The target was the transcriptional repressor PaaX-like central Cas2-like domain-containing protein.

Target sequence: MTKKHSALTQVLLALIPYSRQNLLLSFSPNKFFNELEKTSGCRTETLKAAYKRGEHRGLIDKKAKAPKLTKLGFRKVLPFVATRLSGQVTLMVIFDVPEKHSGKRQQLRRLLKDWEFRQVQKSVWSTNLDYRQELVEVISELELGGFVEIYESARLFPTS

Starting minibinder sequence: PSDREFIDFLLEQLVDTAERLLSGEGSPRYEREAARHYIRGLLELGAPDAGELRALAERVARDPSDANRRRFERVARRLAREARRRVAAQ

Co-folded model of the target and the binder:
Amino acid sequence: MTKKHSALTQVLLALIPYSRQNLLLSFSPNKFFNELEKTSGCRTETLKAAYKRGEHRGLIDKKAKAPKLTKLGFRKVLPFVATRLSGQVTLMVIFDVPEKHSGKRQQLRRLLKDWEFRQVQKSVWSTNLDYRQELVEVISELELGGFVEIYESARLFPTS
Amino acid sequence: PSDREFIDFLLEQLVDTAERLLSGEGSPRYEREAARHYIRGLLELGAPDAGELRALAERVARDPSDANRRRFERVARRLAREARRRVAAQ
Repeated sequence: MTKKHSALTQVLLALIPYSRQNLLLSFSPNKFFNELEKTSGCRTETLKAAYKRGEHRGLIDKKAKAPKLTKLGFRKVLPFVATRLSGQVTLMVIFDVPEKHSGKRQQLRRLLKDWEFRQVQKSVWSTNLDYRQELVEVISELELGGFVEIYESARLFPTS
Repeated sequence: PSDREFIDFLLEQLVDTAERLLSGEGSPRYEREAARHYIRGLLELGAPDAGELRALAERVARDPSDANRRRFERVARRLAREARRRVAAQ
């Protein structure tokens, strides 16, 4: 969470509750943006504009009584907060999507890149981060359930 | 804010989280993490029945059935109403 993240990314990350102090700051919107300015290096006006864009794009829930991420907003920042799978477990995504669904296949590839999966082969991607739930959700939303398999596995070779 | 006001705030957020878990509108992982943090705050403040909420939230995490999610929501709503009354009485 450094100065190199965009203002929108900084706002979205700040909406993941990590401490009692973050929750206390949500009582006052100006305190929220003032505190985020200190840690992000972005001006409060820039952060407020990014917040409004987040709401417009459906990343920030406009109906919640305090600022909260939507499902889409959480997915956007998941690479920064996803936890490691236990042990030496890897998550592997293997797909064989027919050409008639090439647009959806491209959307899946873009997601895997955005989530920083390692490409093992053209249609084989892996990560040691826990995307299990969100990946299944996205595959279902794309209606690719018949063409995509997800495995929890452990690499036996090479050993490092 | 007073401890009572902050407890009321945290319980109000917890009710919103419980509703989103039931509706499926939010990310289940995000909402569970949020609930965990709200409950941690309640425990630190010594809020009544915060331990019960933690146990129910953990049960929802292990078994996200409708029955478990509705029980969590009902308890959260009851406690939120009680907290609201305590704020109004101060």

All structures and binding outcomes described here were computed, and none was measured.

## Variant 1: Y30->W

With Y30->W, predicted binding went down. In helix 2 of the binder, Y30 had nestled against target P17, K68, L69 and F74 and hydrogen-bonded to the backbone of target L15 and L69. The variant could not be placed reliably on the target. Tryptophan is larger and lacks the hydroxyl, so it probably suited neither the space nor the backbone partners.

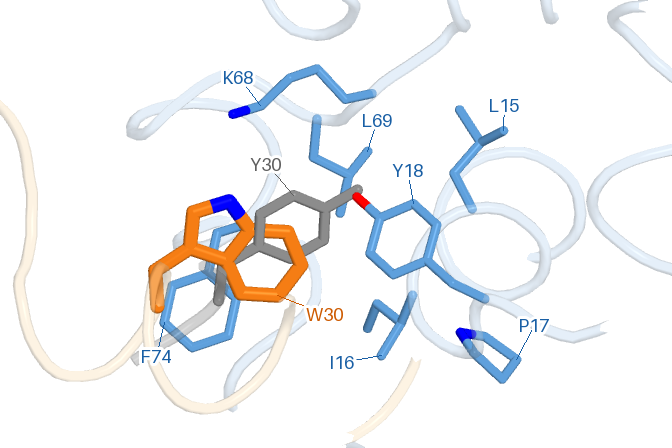
Y30->W among target L15, P17, K68, L69 and F74, with the old side chain gray, the new one orange and target residues blue. Throughout, dashed lines are the polar contacts of just the one model drawn; some don't hold up in repeat predictions, and the text doesn't count them.

## Variant 2: H37->L

When the binder carried H37->L, its expected affinity fell. H37, in helix 2, had rested against target P17 and Y18 and hydrogen-bonded to the P17 backbone. Leucine touched target P17, S19 and L23, while binder P28 gained contact with target E137. A leucine side chain cannot hydrogen-bond, and the new packing apparently did not make up for that.

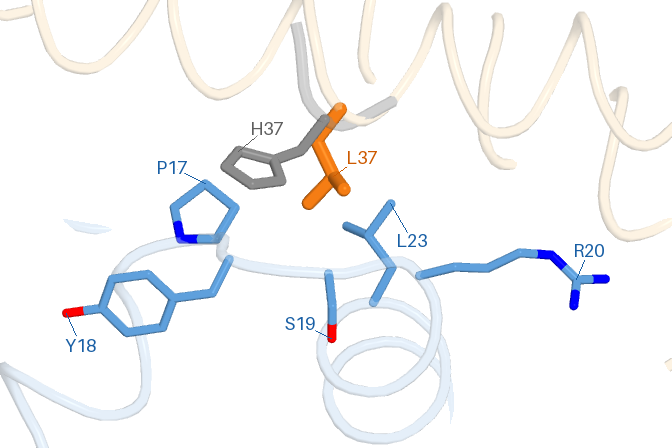
H37->L beside target P17, Y18, S19 and L23.

## Variant 3: P1->K

For P1->K, the predicted change in binding was essentially none. Lysine met target F27 from the binder's N-terminal loop, as proline had. Elsewhere, binder H37 gained a hydrogen bond to the target Y18 backbone, while binder E12 lost its packing against target K65 and binder D16 its salt bridge to target K68. The parent sequence kept proline.

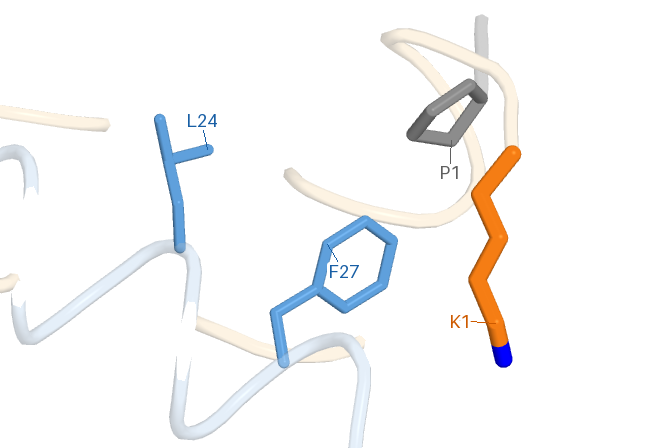
P1->K near target L24 and F27.

## Variant 4: Y38->L

Compared with the parent sequence, the Y38->L variant ranked lower for predicted binding. The tyrosine in helix 2 had leaned on target L23, which leucine only grazed. Hydrophobic character alone seemed insufficient here without the reach of the aromatic ring.

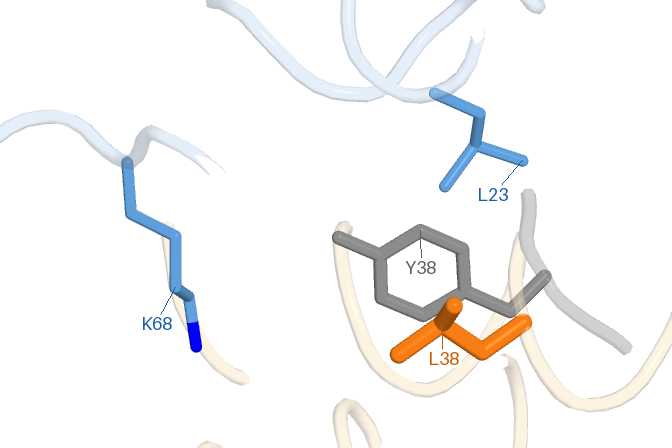
Y38->L with target L23 and K68.

## Variant 5: E44->F

The E44->F variant was modelled to engage the target less strongly than the parent sequence did. E44, in helix 2, had only brushed target R20. Phenylalanine lay against that arginine, and binder P28 picked up target E137. The added packing came at the price of a negative charge near a positive side chain, which may have mattered more.

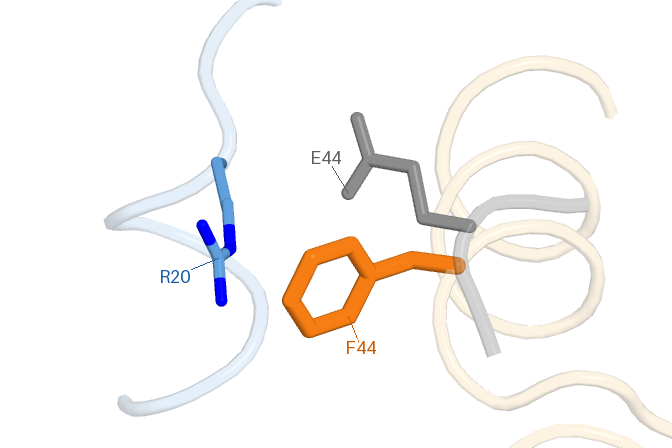
E44->F next to target R20.

## Variant 6: L45->D

With L45->D, computed binding went down sharply. L45, in helix 2, had made no lasting contact with the target, yet the variant had no dependable bound arrangement. Aspartate is charged and a poor helix former, so it may have disturbed the binder's own fold.

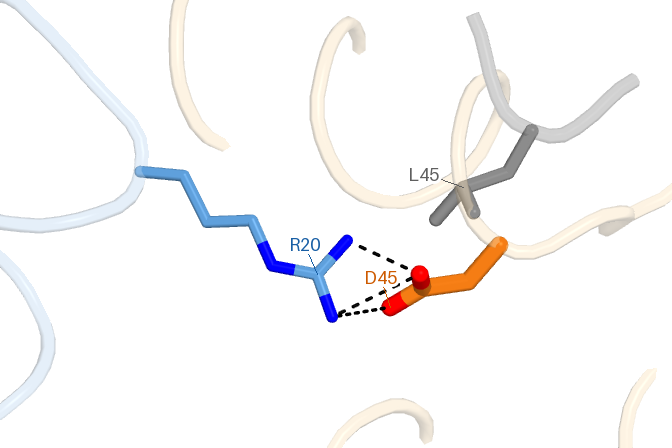
L45->D near target R20.

## Variant 7: L10->W

Once the binder carried L10->W, its predicted affinity fell. Both side chains sat against target L23 from helix 1, so the contacts did not explain the decline. The much larger ring found no additional partner and may simply have fitted less comfortably.

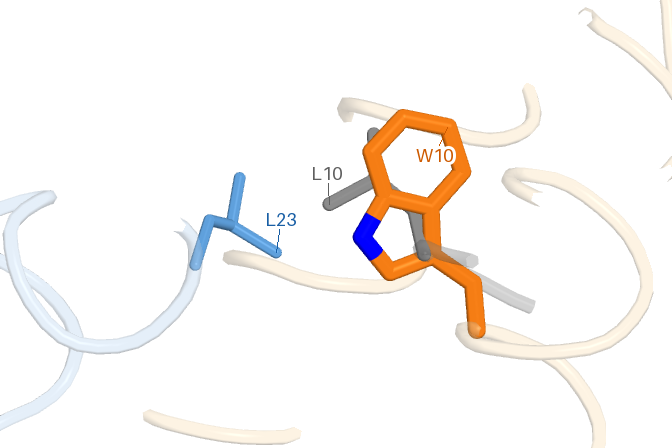
L10->W beside target L23.

## Variant 8: E5->L

The computed effect of E5->L was a decrease in binding. E5, in helix 1, had skimmed target F27, whereas leucine held no consistent contact. Binder E12 also lost both its packing and its salt bridge with target K65, suggesting an indirect cost farther along the helix.

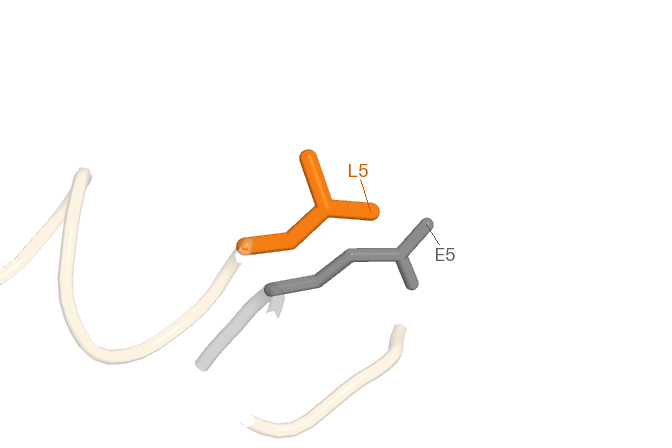
E5->L, with no target residue close enough to be drawn.

## Variant 9: L45->I

Set against the parent sequence, the L45->I variant ranked lower for modelled binding. Neither residue touched the target persistently, but binder R32 lost its hydrogen bond to target Q133. Isoleucine branches closer to the backbone than leucine does. Together with the aspartate result, this suggested that leucine's particular shape helped position helix 2.

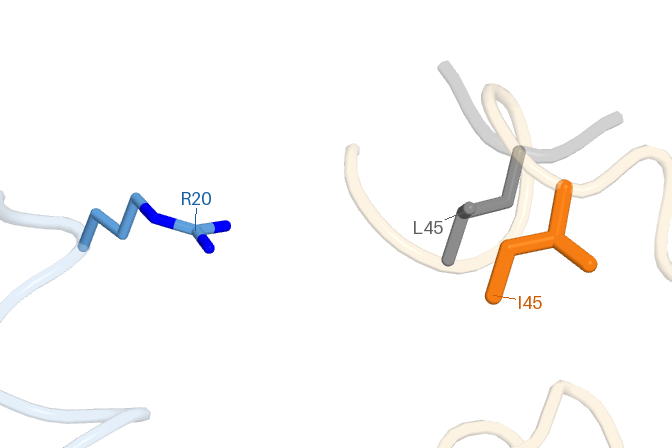
L45->I near target R20.

## Variant 10: E31->P + H37->Y

The E31->P + H37->Y variant was predicted to engage the target far less strongly than the parent sequence did. Binder E31 had formed a salt bridge with target K68, and binder H37 had hydrogen-bonded to the target P17 backbone. No trustworthy placement emerged for the variant. Proline removed the charge and could have distorted helix 2, while tyrosine could have crowded the target loop, but their effects could not be separated.

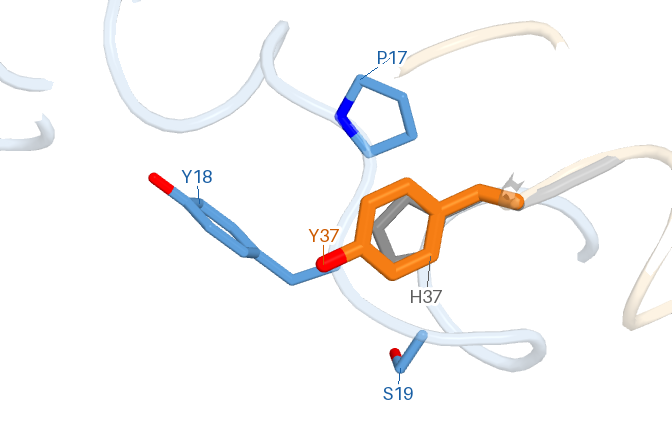
H37->Y near target P17, Y18 and S19, with the variant laid onto the parent sequence's pose.

## Variant 11: E33->I

With E33->I, predicted binding went up. The glutamate in helix 2 had lacked a stable partner on the target. Isoleucine lightly touched target I16, P17, Y18 and F74, and binder R29 gained packing against target L78. This largely nonpolar patch plausibly welcomed a hydrophobic side chain over a carboxylate, which prefers to stay in water. The variant became the parent sequence.

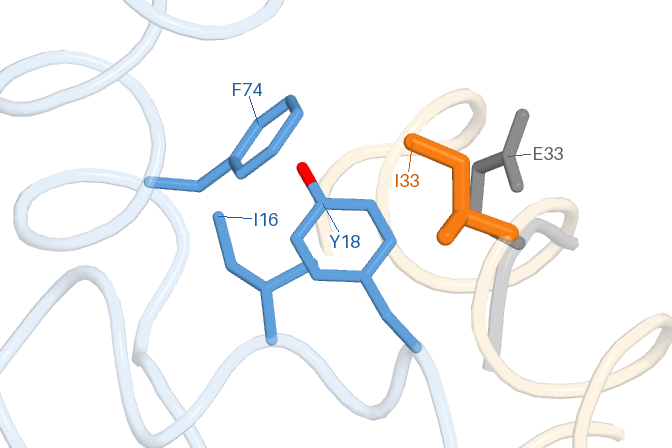
E33->I with target I16, Y18 and F74.

## Variant 12: Q13->M

When the binder also carried Q13->M, its expected affinity rose. In helix 1, glutamine had scarcely reached target A66 and K68, whereas methionine settled against target A64, K65, A66 and K68. Its flexible, nonpolar chain likely suited the alanine methyl groups and the hydrocarbon stems of the lysines. Binder F9 and D16 also gained packing against target K65 and A64, respectively, and binder E25 formed a salt bridge with target K63. The mutation joined E33->I in the parent sequence.

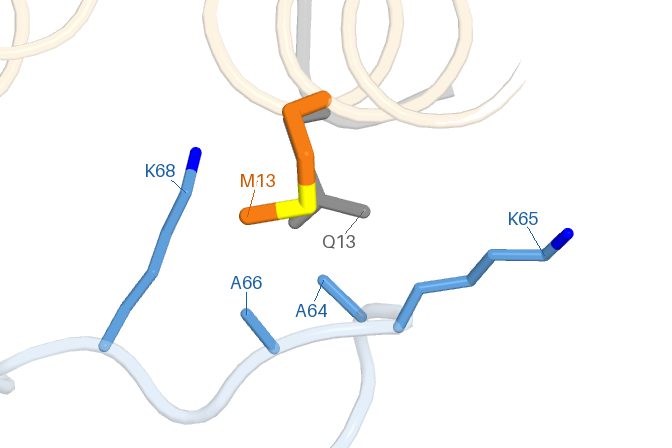
Q13->M alongside target A64, K65, A66 and K68.

## Variant 13: H37->T + R40->Q

For H37->T + R40->Q, the predicted change in binding was an increase. In the current parent sequence, H37 had lain against target P17, Y18 and S19 and hydrogen-bonded to the backbone of target Y18, S19 and R20. Threonine bonded instead to the target P17 backbone and touched target P17, S19 and L23, while binder I33 moved into firmer contact with target I16.

Threonine thus offered the packing partners seen with leucine plus a hydrogen bond, which may have helped. Binder position 40, also in helix 2, had no sustained target contact before or after, although the mutation removed a positive charge. Neither mutation was tested alone, so the credit belonged to the pair, and both were carried forward.

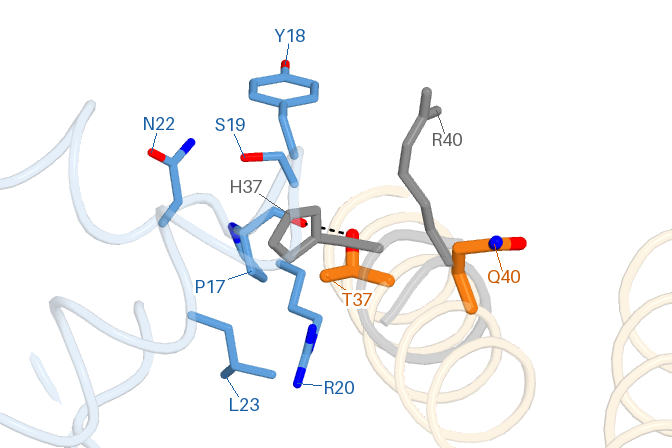
H37->T + R40->Q with target P17, Y18, S19, R20 and L23.

## Variant 14: S27->I

Benchmarked against the parent sequence, the S27->I variant ranked far lower for predicted binding. S27, in the loop before helix 2, had rested on target F74. Isoleucine reached target K71 as well, and binder F9 gained target S26. However, binder F6 lost target L24, and binder M13 lost target A64 and K68. Extra bulk in the loop may have shifted the binder and loosened helix 1.

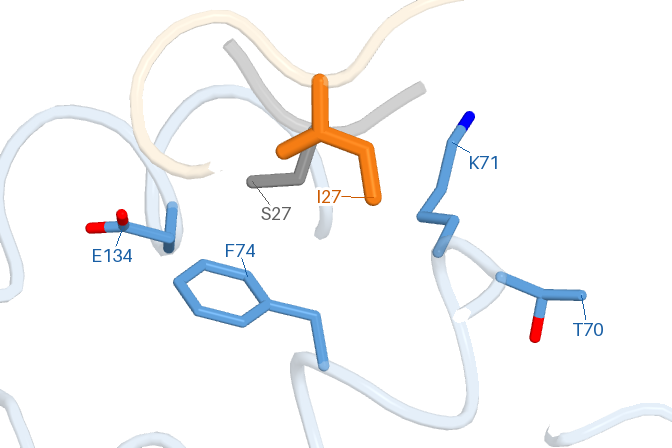
S27->I among target T70, K71, F74 and E134.

## Variant 15: S27->E + Y38->I

The S27->E + Y38->I variant was computed to engage the target far less strongly than the parent sequence did. Glutamate kept serine's contact with target F74, added target K71 and R75, and formed a salt bridge with the latter, but it also approached the negative charges of target E134 and E137. Binder position 38 exchanged target L23 for target Y18, and binder I33 gained target P17.

Meanwhile, binder D16 lost its packing against target A64 and its salt bridge to target K68, and binder R29 lost target L78. Loop crowding, charge repulsion and the missing tyrosine ring were all plausible causes, and neither mutation could be singled out.

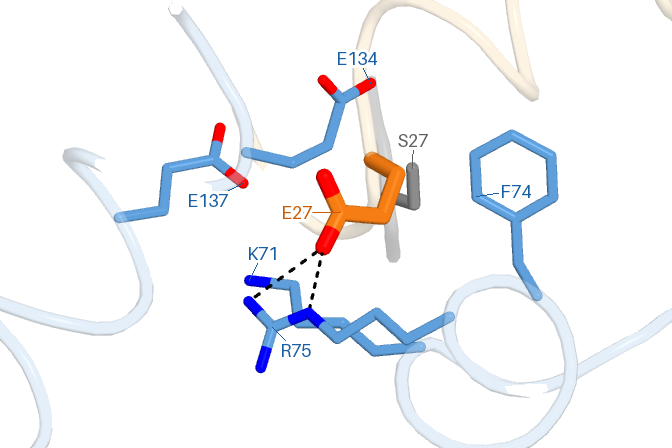
S27->E with target K71, F74, R75, E134 and E137.

## The resulting design

The best design was variant 13, carrying Q13->M + E33->I + H37->T + R40->Q. It ranked far above the starting minibinder for predicted binding, and its interface was modelled with confidence.

Final sequence: PSDREFIDFLLEMLVDTAERLLSGEGSPRYERIAARTYIQGLLELGAPDAGELRALAERVARDPSDANRRRFERVARRLAREARRRVAAQ

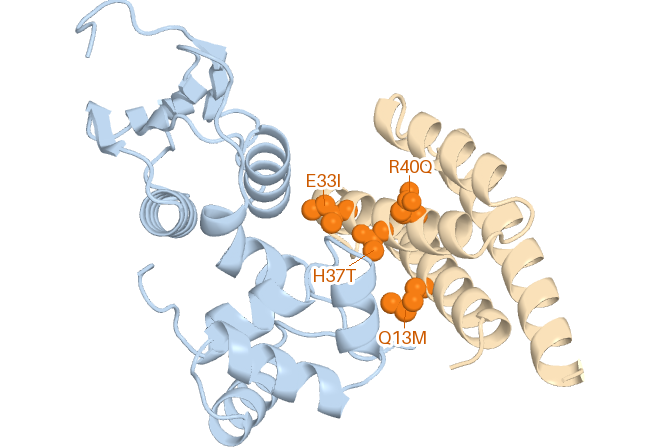
The whole final complex, with the target pale blue, the binder pale orange and the side chains that differ from the start as orange spheres.

## What this target wanted from a binder

In helix 2, the predictions favored tyrosine at position 30, packing between target P17 and F74 while bonding to the target backbone, and tyrosine at 38, reaching target L23. They favored hydrophobic isoleucine at 33 beside target I16 and Y18 and, together with glutamine at 40, a small hydrogen-bonding threonine at 37. In helix 1, they preferred flexible, nonpolar methionine at 13 against the target's A64 to K68 loop.

Around these positions, the final model had binder F6 and F9 supplying aromatic packing. Salt bridges joined binder D16 and E31 to target K68, binder E25 to target K63, binder E44 to target R20, and binder R20 and R29 to target D61 and E134, respectively. Most of these residues were never mutated alone.

The predictions also favored keeping a small serine at binder position 27, leucine at 10 and 45, and glutamate at 5 and 44. They argued against tryptophan at 10 or 30, leucine at 37 or 38, and especially bulk at 27 or aspartate at 45. Extra contacts at one position were a poor guide unless the rest of the interface held.